Editing a nanobody against a DUF1016 protein

The target is a bacterial protein containing a DUF1016 domain. The site considered here spans several strands, together with neighbouring helices and loops.

Target sequence: MCQITVLIFEPVLQNDNLLVNVVLQSKLAQETLKAPYNFDFLTMREDYDERDLEDELTKHITQLLLELSKGFSFCGRQVELVVSGTSYRIDMLFYHIRLKCYVVVELKTHAFQPEYVGKLNFYVTAVDKLLKQEEDNPAIGLLICKTKDETKVEWAFNGINKPLGVAAYEINSPPL

The binder is a nanobody, numbered sequentially along its chain, and begins as: EVQLVESGGGLVQAGGSLRLSCVASGITLSNHPMAWYRQPPGNERDWVATIRGAVTLYADSVKGRFTVSRDNAKNTLYLQMNSLEPEDTATYYCWDFDDDIWGQGTLVTVSS

Co-folded model of the target and the binder:
């Protein structure tokens, strides 16, 4: 079982208003996110895939919200965003009342891979462009993987100026 | 005291329409996501729709048939359900996650 630190990188300051919002969001996000997430309330078949995991988490939404910590509100799953005529779907979308921002959650049933960061970064940008309102802080991205390597995560986030994080999950209950 | 009260359920034939209401008291709904969930008989609760400000989101199974809306002056959440199918039979709940409060639910039965 792998203990994983959530990494949120600060952008280089180019605009005082922008940096202040992102910096505050990053600090609060680090204090709010945890790893690993305990999904023992699920009972999964041994060969479950990402859709199976998403389905079961949504069926047990109250227990998922307790595990994510206070302030998370569930906004939807498989949320469609259309960018330049192409449809993309976010696995799960939340709004965090205390952070005052959307939280994009992507699920992977495998170990972290660096290429997952590009997709997450794109979705966070899409939420900021298409869903975020004036009173909201910039969206946060959270990638929840089966396992992760701290070095691979750190290197994959190098140079990224958005509040992104990676966490692992655990399911210790017997398979179906 | 915070309360959510759903109403508007009933028996309807397939293809029909219903409008559900959820009246909130003791809380102000602005800027919090509010949602509709449903629990089919013998099954777990499923997410149906979410509204926050101008943003509305729908489960694939209801997209295009259901419309969620809010009247902030009346502190009321609505769910307009059109083209109802027997699979929509469920007890429908509104929810405010920030207070972890569910209403009592309103039963919708869609006959074939």
């Amino acid at each position: 079982m792998c203990q994983i630190t959530v990494l949120i990188f600060e952008p280089v300051l180019q605009n005082d208003n922008l940096l202040v919002n992102v910096v505050l969001q990053s600090k609060l996000a680090q204090e709010t996110l945890k790893a690993p997430y305990n999904f023992d309330f699920l009972t999964m078949r041994e060969d479950y895939d990402e859709r199976d995991l998403e389905d079961e988490l949504t069926k047990h939404i109250t227990q998922l919200l307790l595990e994510l910590s206070k302030g998370f509100s569930f906004c939807g799953r498989q949320v469609e965003l259309v960018v330049s005529g192409t449809s993309y779907r976010i696995d799960m979308l939340f709004y965090h009342i205390r952070l005052k921002c959307y939280v994009v959650v992507e699920l992977k049933t495998h170990a972290f891979q660096p290429e997952y960061v590009g997709k997450l970064n794109f979705y966070v940008t899409a939420v900021d462009k298409l869903l975020k309102q004036e009173e909201d802080n910039p969206a946060i991205g959270l990638l929840i993987c089966k396992t992760k390597d701290e070095t691979k995560v750190e290197w994959a986030f190098n140079g990224i100026n958005k509040p992104l994080g990676v966490a692992a999950y655990e399911i210790n209950s017997p398979p179906l | 005291e915070v309360q959510l009260v759903e109403s508007g359920g009933g028996l309807v034939q397939a293809g029909g329409s219903l409008r559900l209401s959820c009246v909130a008291s003791g809380i102000t709904l602005s800027n919090h996501p509010m949602a509709w969930y449903r629990q089919p008989p013998g099954n777990e609760r499923d997410w149906v729709a979410t509204i926050r400000g101008a943003v509305t989101l729908y489960a694939d199974s209801v997209k295009g048939r259901f419309t969620v809306s809010r009247d902030n002056a009346k502190n009321t959440l609505y769910l307009q359900m059109n083209s109802l199918e027997p699979e929509d039979t469920a007890t429908y709940y509104c929810w405010d996650f920030d207070d972890d409060i569910w209403g009592q639910g309103t039963l919708v039965t869609v006959s074939s």

In the starting design, binder P33, W47, T50 and L57 gather around target C75, on a strand. Binder R52 reaches target Y95 and D136, while W95 and F97 in the binder's CDR3 loop meet target L65, on a helix. All structures and outcomes here come from computation, and none is measured.

The first design, H32Y in CDR1, increases predicted affinity over the start. Tyrosine rests against target I97, as histidine does, and binder V55 gains a contact with target Q133. The larger ring may settle the loops slightly differently, but the contacts give no clear cause. H32Y is carried forward in the running best.

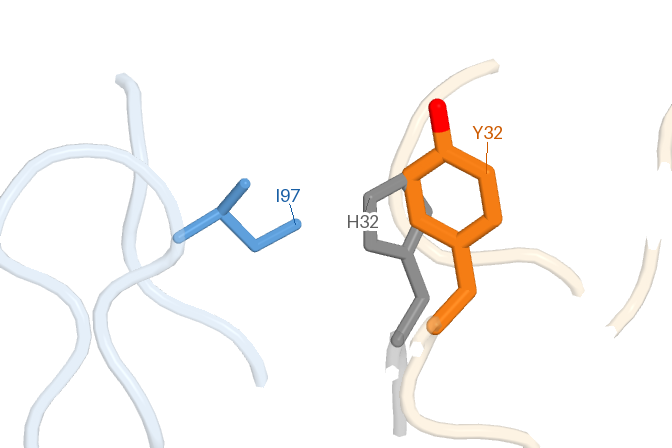
H32Y beside target I97, with the old side chain gray, the new one orange and target residues blue. Each close-up shows one of several predicted models, with close polar atoms joined by dashes; a bond that most other predictions lack is treated as absent in the text.

With A54Y+F97L, predicted affinity decreases. Binder position 54, in CDR2, only grazes target Q133 with either side chain. In CDR3, leucine keeps target S73 but trades G71, F72 and I97 for L65 and F74. Losing the broad aromatic face may be the cost, although neither edit is tested alone.

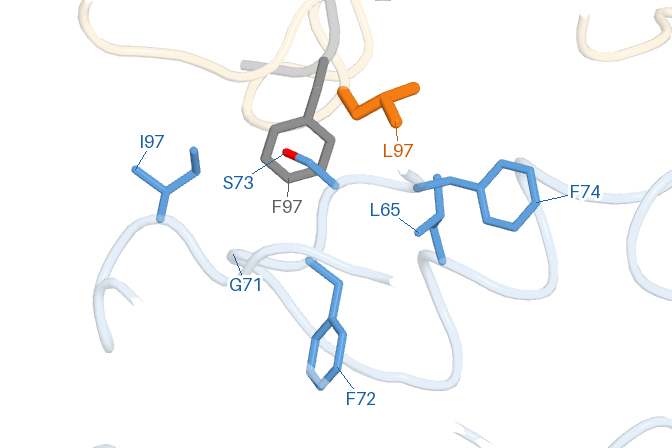
F97L among target L65, G71, F72, S73, F74 and I97.

R52F+V55F, both in CDR2, decreases predicted affinity sharply. In the running best, the arginine hydrogen-bonds to target Y95 and forms salt bridges with E135 and D136, while the valine touches target L131 and Q133. Phenylalanine cannot supply those polar bonds, a plausible cause, but the variant cannot be placed reliably, so its contacts are unknown.

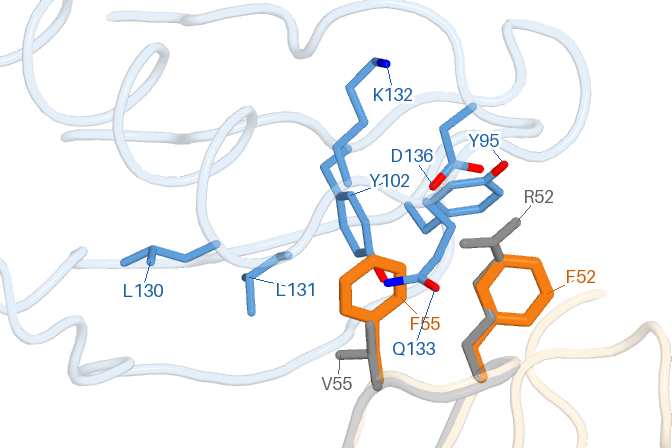
R52F+V55F laid onto the earlier design's pose, near target Y95, L131, Q133 and D136.

P33G+V55F brings a large decrease in predicted affinity. The CDR1 proline lies against target S73 and Y95, whereas glycine holds no lasting contact. The new phenylalanine reaches target L93 and L131, but binder L57 leaves target C75. Glycine may both remove surface and loosen the loop, though the two edits cannot be separated here.

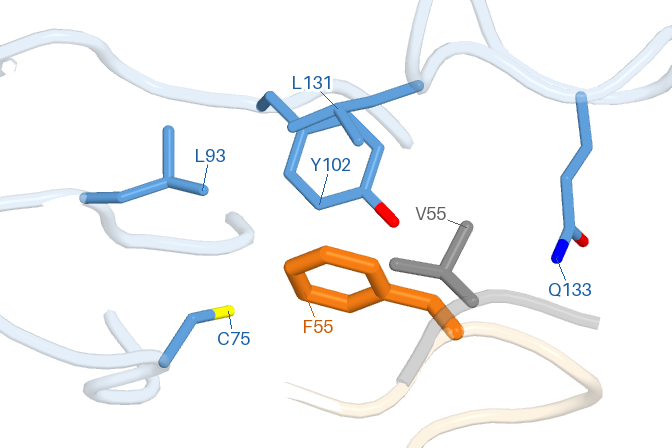
V55F with target C75, L93, Y102, L131 and Q133.

After Y32R, predicted affinity decreases. Arginine gives up the tyrosine's contact with target I97 and finds no steady partner. Binder V55 also loses target Q133, while binder Y37 gains target I61. A long, positively charged side chain seems poorly suited to this spot, and the running best still carries only H32Y.

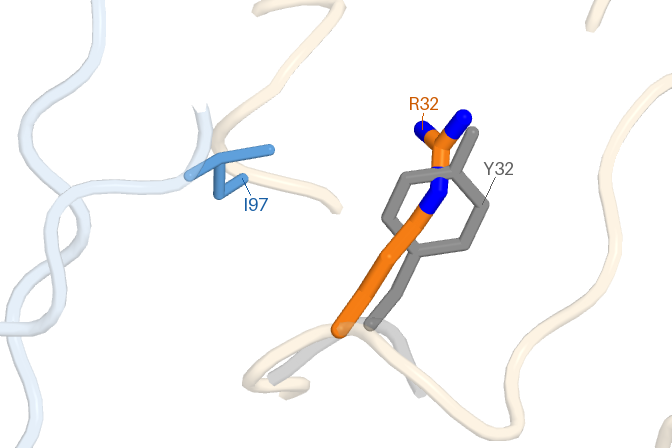
Y32R next to target I97.

L57F+F97Y increases predicted affinity greatly. At binder position 57 in CDR2, leucine touches only target C75, but phenylalanine also reaches L93, Y102 and L131, a largely hydrophobic patch where strands meet a helix. The new CDR3 tyrosine keeps target I97 and lets go of G71, F72 and S73.

Elsewhere, binder T50 moves its hydrogen bond from the backbone of target C75 to that of F74. In the binder's framework, E44 gains a hydrogen bond to target H60 and D60 loses its salt bridge with target R89. Better filling of the hydrophobic patch is a reasonable explanation, but the gain belongs to the pair. Both edits join H32Y in the running best.

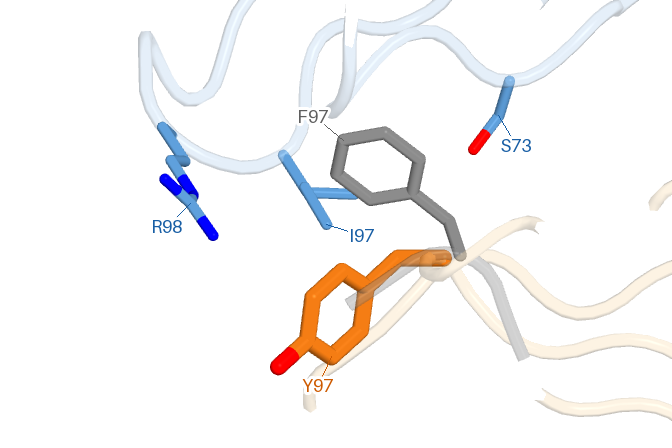
F97Y near target S73, I97 and R98, with the old binder laid onto the new pose.

P33H decreases predicted affinity relative to this new running best. Proline fits against target S73, Y95 and I97, and histidine retains only the last two. Binder R52 switches its hydrogen bond from target Y95 to Y102, and binder E44 loses its bond to target H60. The compact, rigid proline probably fits this surface better.

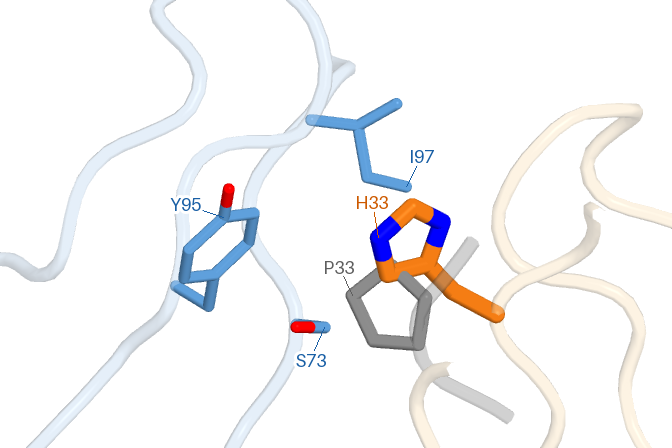
P33H with target S73, Y95 and I97.

D100Q, in CDR3, leaves predicted affinity about the same. The aspartate has no steady partner, and the glutamine merely brushes target K70. Contacts shift around binder R52 and Y97 with no evident net effect. The position appears peripheral, and the edit is not kept.

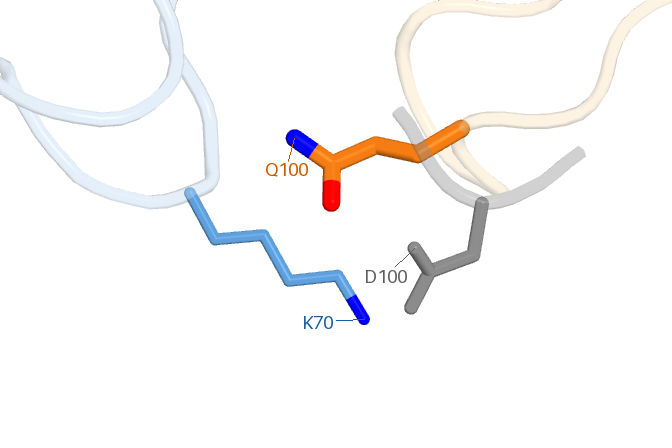
D100Q beside target K70.

With V55F alone, predicted affinity is essentially unchanged. Valine skims target Y102, L131 and Q133. Phenylalanine settles against L131, but binder F57 loses that same residue, so one contact may simply replace another. Valine stays. The result hints that the earlier losses involving V55F owe more to R52F and P33G, although those designs have a different background.

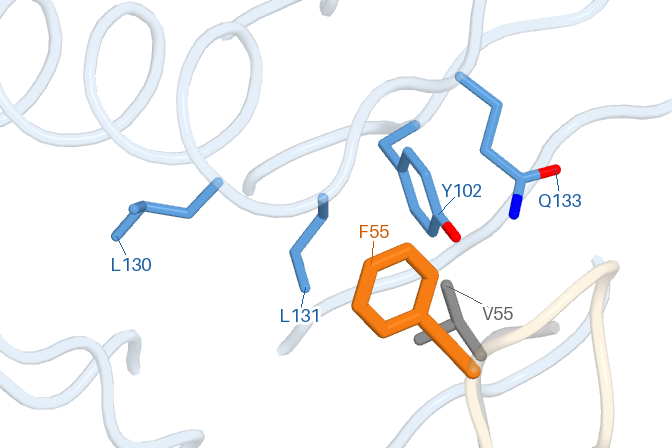
V55F near target Y102, L130, L131 and Q133.

The combination P33H+D100Q decreases predicted affinity steeply. Histidine keeps target Y95 but loses both S73 and I97, while glutamine now lies against target K70. The hydrogen bonds from binder E44 to target H60 and from binder R52 to target Y95 disappear. Both also disappear with P33H alone, so the contacts only partly explain the larger fall.

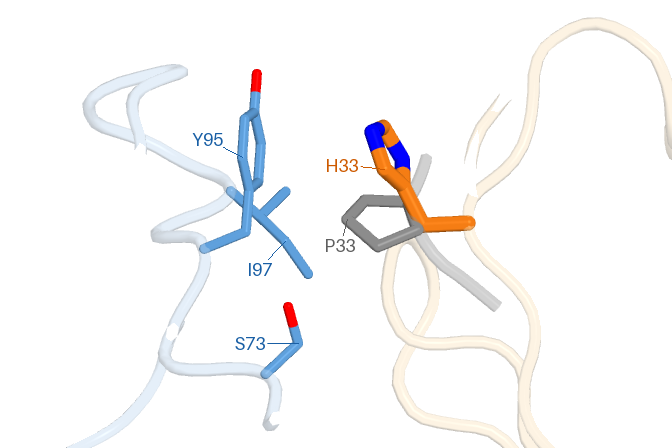
P33H, from the design P33H+D100Q, with target S73, Y95 and I97.

For P33H+Y97F, predicted affinity decreases. Histidine again holds only target Y95, while the restored phenylalanine spreads beyond target I97 to G71, F72, S73, Y95 and H96. The design fares much as P33H does alone, so this wider CDR3 contact apparently cannot make up for the proline.

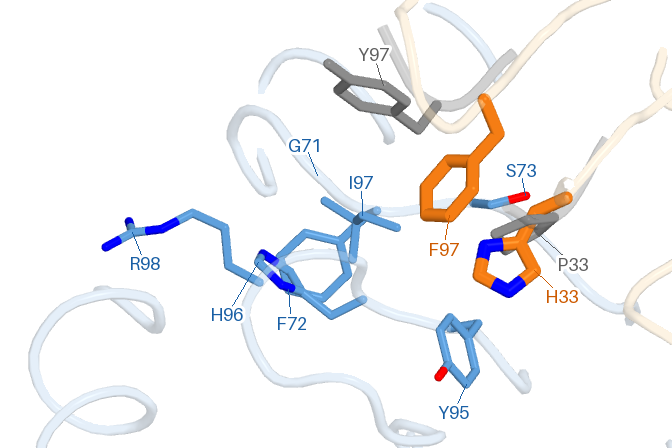
P33H+Y97F among target G71, F72, S73, Y95, H96 and I97.

R52E reverses a charge, and predicted affinity decreases. Glutamate still touches target Y95 and makes a hydrogen bond to target Y102, but the arginine's salt bridges with target E135 and D136 are gone, and a negative charge now sits near D136. This single edit suggests that the target's acidic loop prefers a positive partner.

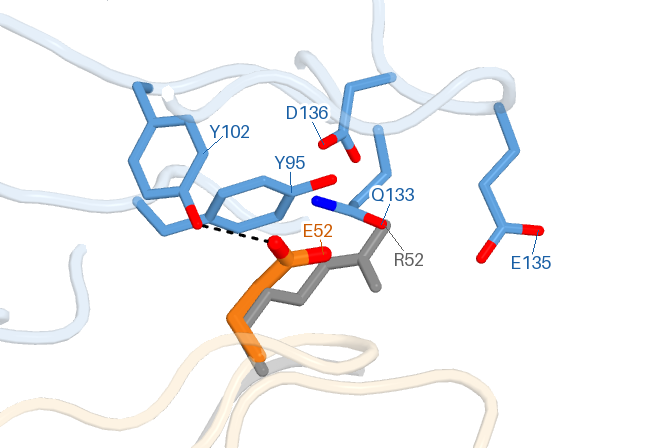
R52E with target Y95, Y102, Q133, E135 and D136.

Y32D makes little difference to predicted affinity. Aspartate drops the contact with target I97 and only just reaches target K100, while binder F57 loses target L131. The ring at binder position 32 thus seems dispensable in this background. The nearby lysine might explain why an acid is tolerated where arginine earlier is not. The running best keeps tyrosine.

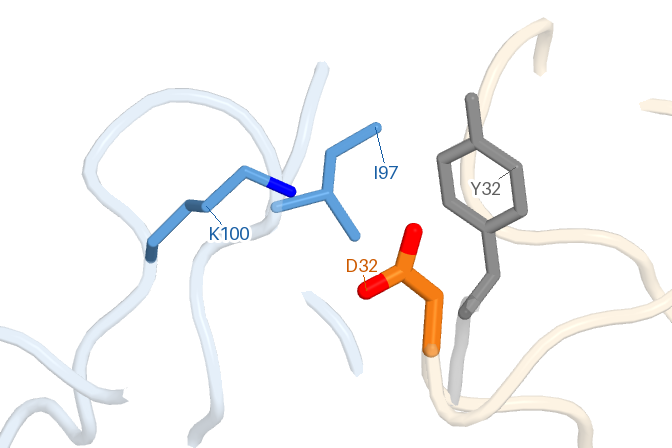
Y32D near target I97 and K100.

F57Q decreases predicted affinity. Glutamine stays against target C75 but turns toward G76 and V79, leaving L93, Y102 and L131. Binder W47 also loses target C75, and binder R52 its salt bridge with target E135. A flexible polar side chain appears to be a poor substitute for the ring on this hydrophobic patch.

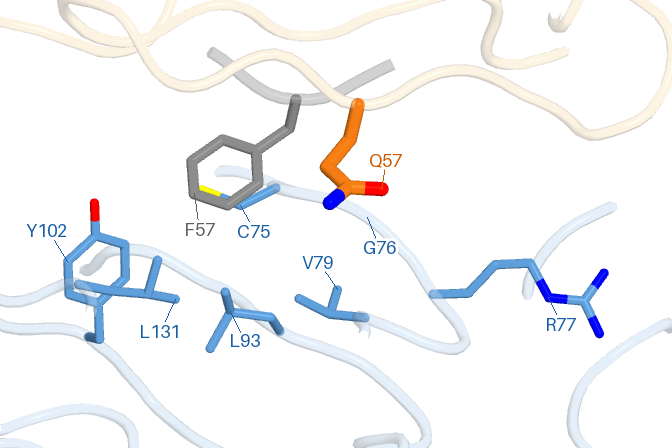
F57Q with target C75, G76, V79, L93, Y102 and L131.

With R52Q+F57I, the decrease in predicted affinity is large. The variant has no dependable placement, so its contacts cannot be read. Glutamine lacks the charge that pairs with target E135 and D136, and isoleucine may be too short to span target C75, L93, Y102 and L131. Either loss, or both, could be responsible.

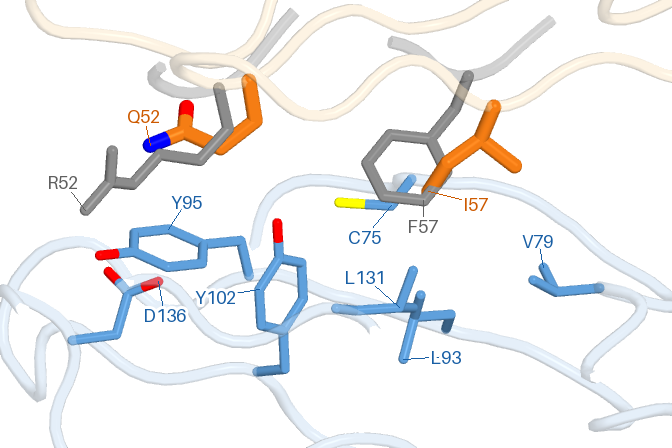
R52Q+F57I near target C75, L93, Y95, Y102, L131 and D136.

Under Y32N+F57Y, predicted affinity holds roughly level. Asparagine makes only a glancing contact with target I97. Tyrosine at binder position 57 loses target L93 and L131 but stays against C75 and Y102, adding a hydrogen bond to the latter. That bond may offset the lost hydrophobic contact. Neither edit is carried forward.

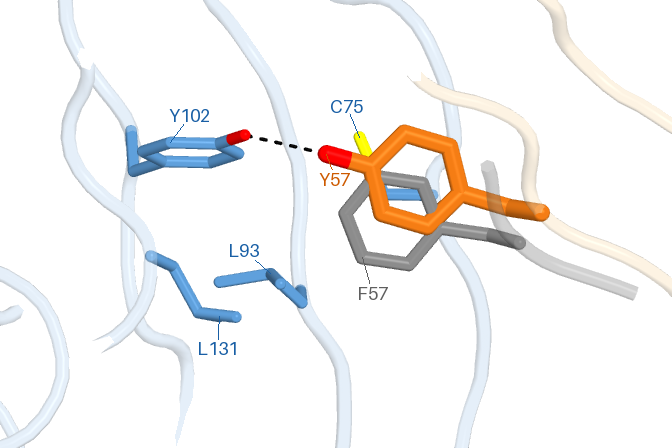
F57Y with target C75, L93, Y102 and L131.

T50L, in CDR2, has no clear effect on predicted affinity. Leucine gives up the threonine's hydrogen bond to the backbone of target F74, keeps C75 and adds S73. The extra packing may compensate for the bond. Threonine stays.

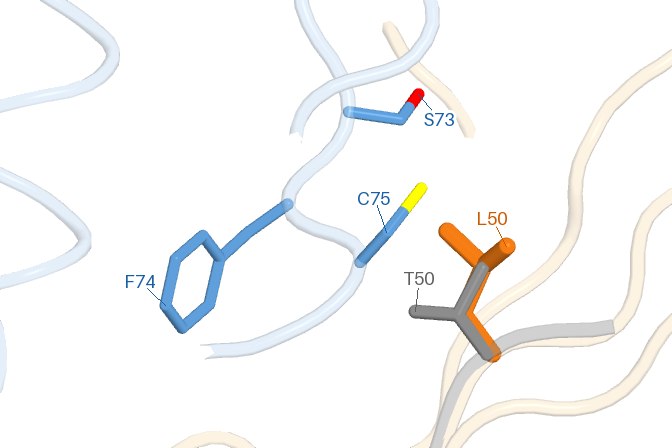
T50L beside target S73, F74 and C75.

P33N+F57L decreases predicted affinity by a wide margin. Asparagine hydrogen-bonds to target S73 but loses the proline's contacts with Y95 and I97. Leucine touches target C75 and V79, falling short of L93, Y102 and L131, and binder E44 loses its bond to target H60. New polar bonds seem unable to repay the lost packing, though each edit's share is unknown.

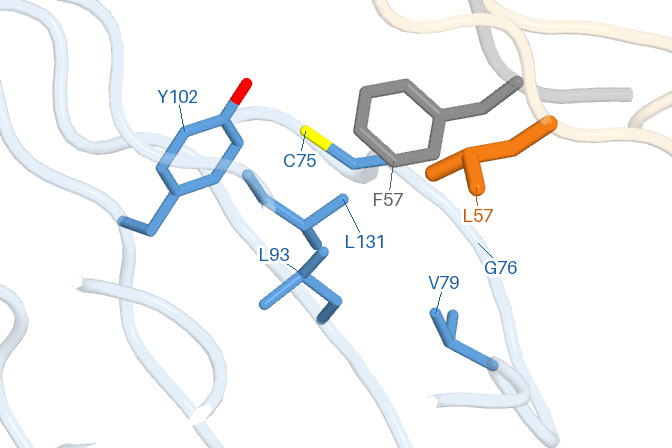
F57L among target C75, G76, V79, L93, Y102 and L131.

The overall best design is H32Y+L57F+F97Y, with a confidently modelled interface and predicted affinity far above that of the start.

Final sequence: EVQLVESGGGLVQAGGSLRLSCVASGITLSNYPMAWYRQPPGNERDWVATIRGAVTFYADSVKGRFTVSRDNAKNTLYLQMNSLEPEDTATYYCWDYDDDIWGQGTLVTVSS

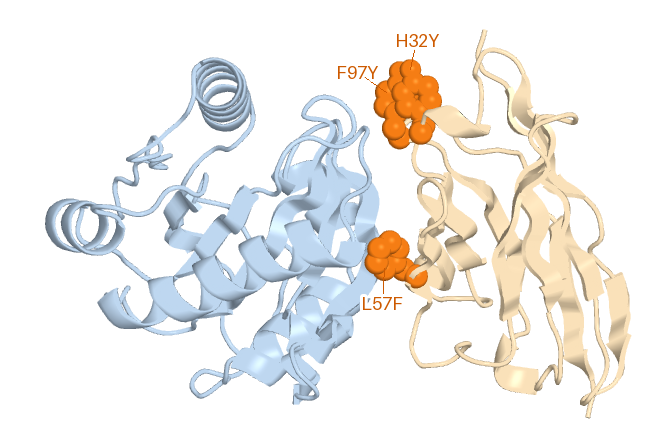
The final complex, with the target pale blue, the binder pale orange and the side chains changed by H32Y+L57F+F97Y as orange spheres.

Against this target, the predictions favor an aromatic ring at binder position 57, phenylalanine or tyrosine, over target C75 and Y102. They favor proline at binder position 33, fitted against target S73, Y95 and I97, and arginine at binder position 52, linking target Y95 to the acidic E135 and D136. Binder position 97 is probably best left aromatic, though it is never edited alone. The unedited binder residues E44, W47 and W95 complete the modelled interface.

Binder positions 32, 50, 55 and 100 each tolerate some change. The predictions argue against arginine at binder position 32, any of the tested replacements for the proline, removal of the positive charge at binder position 52, and a non-aromatic side chain at binder position 57.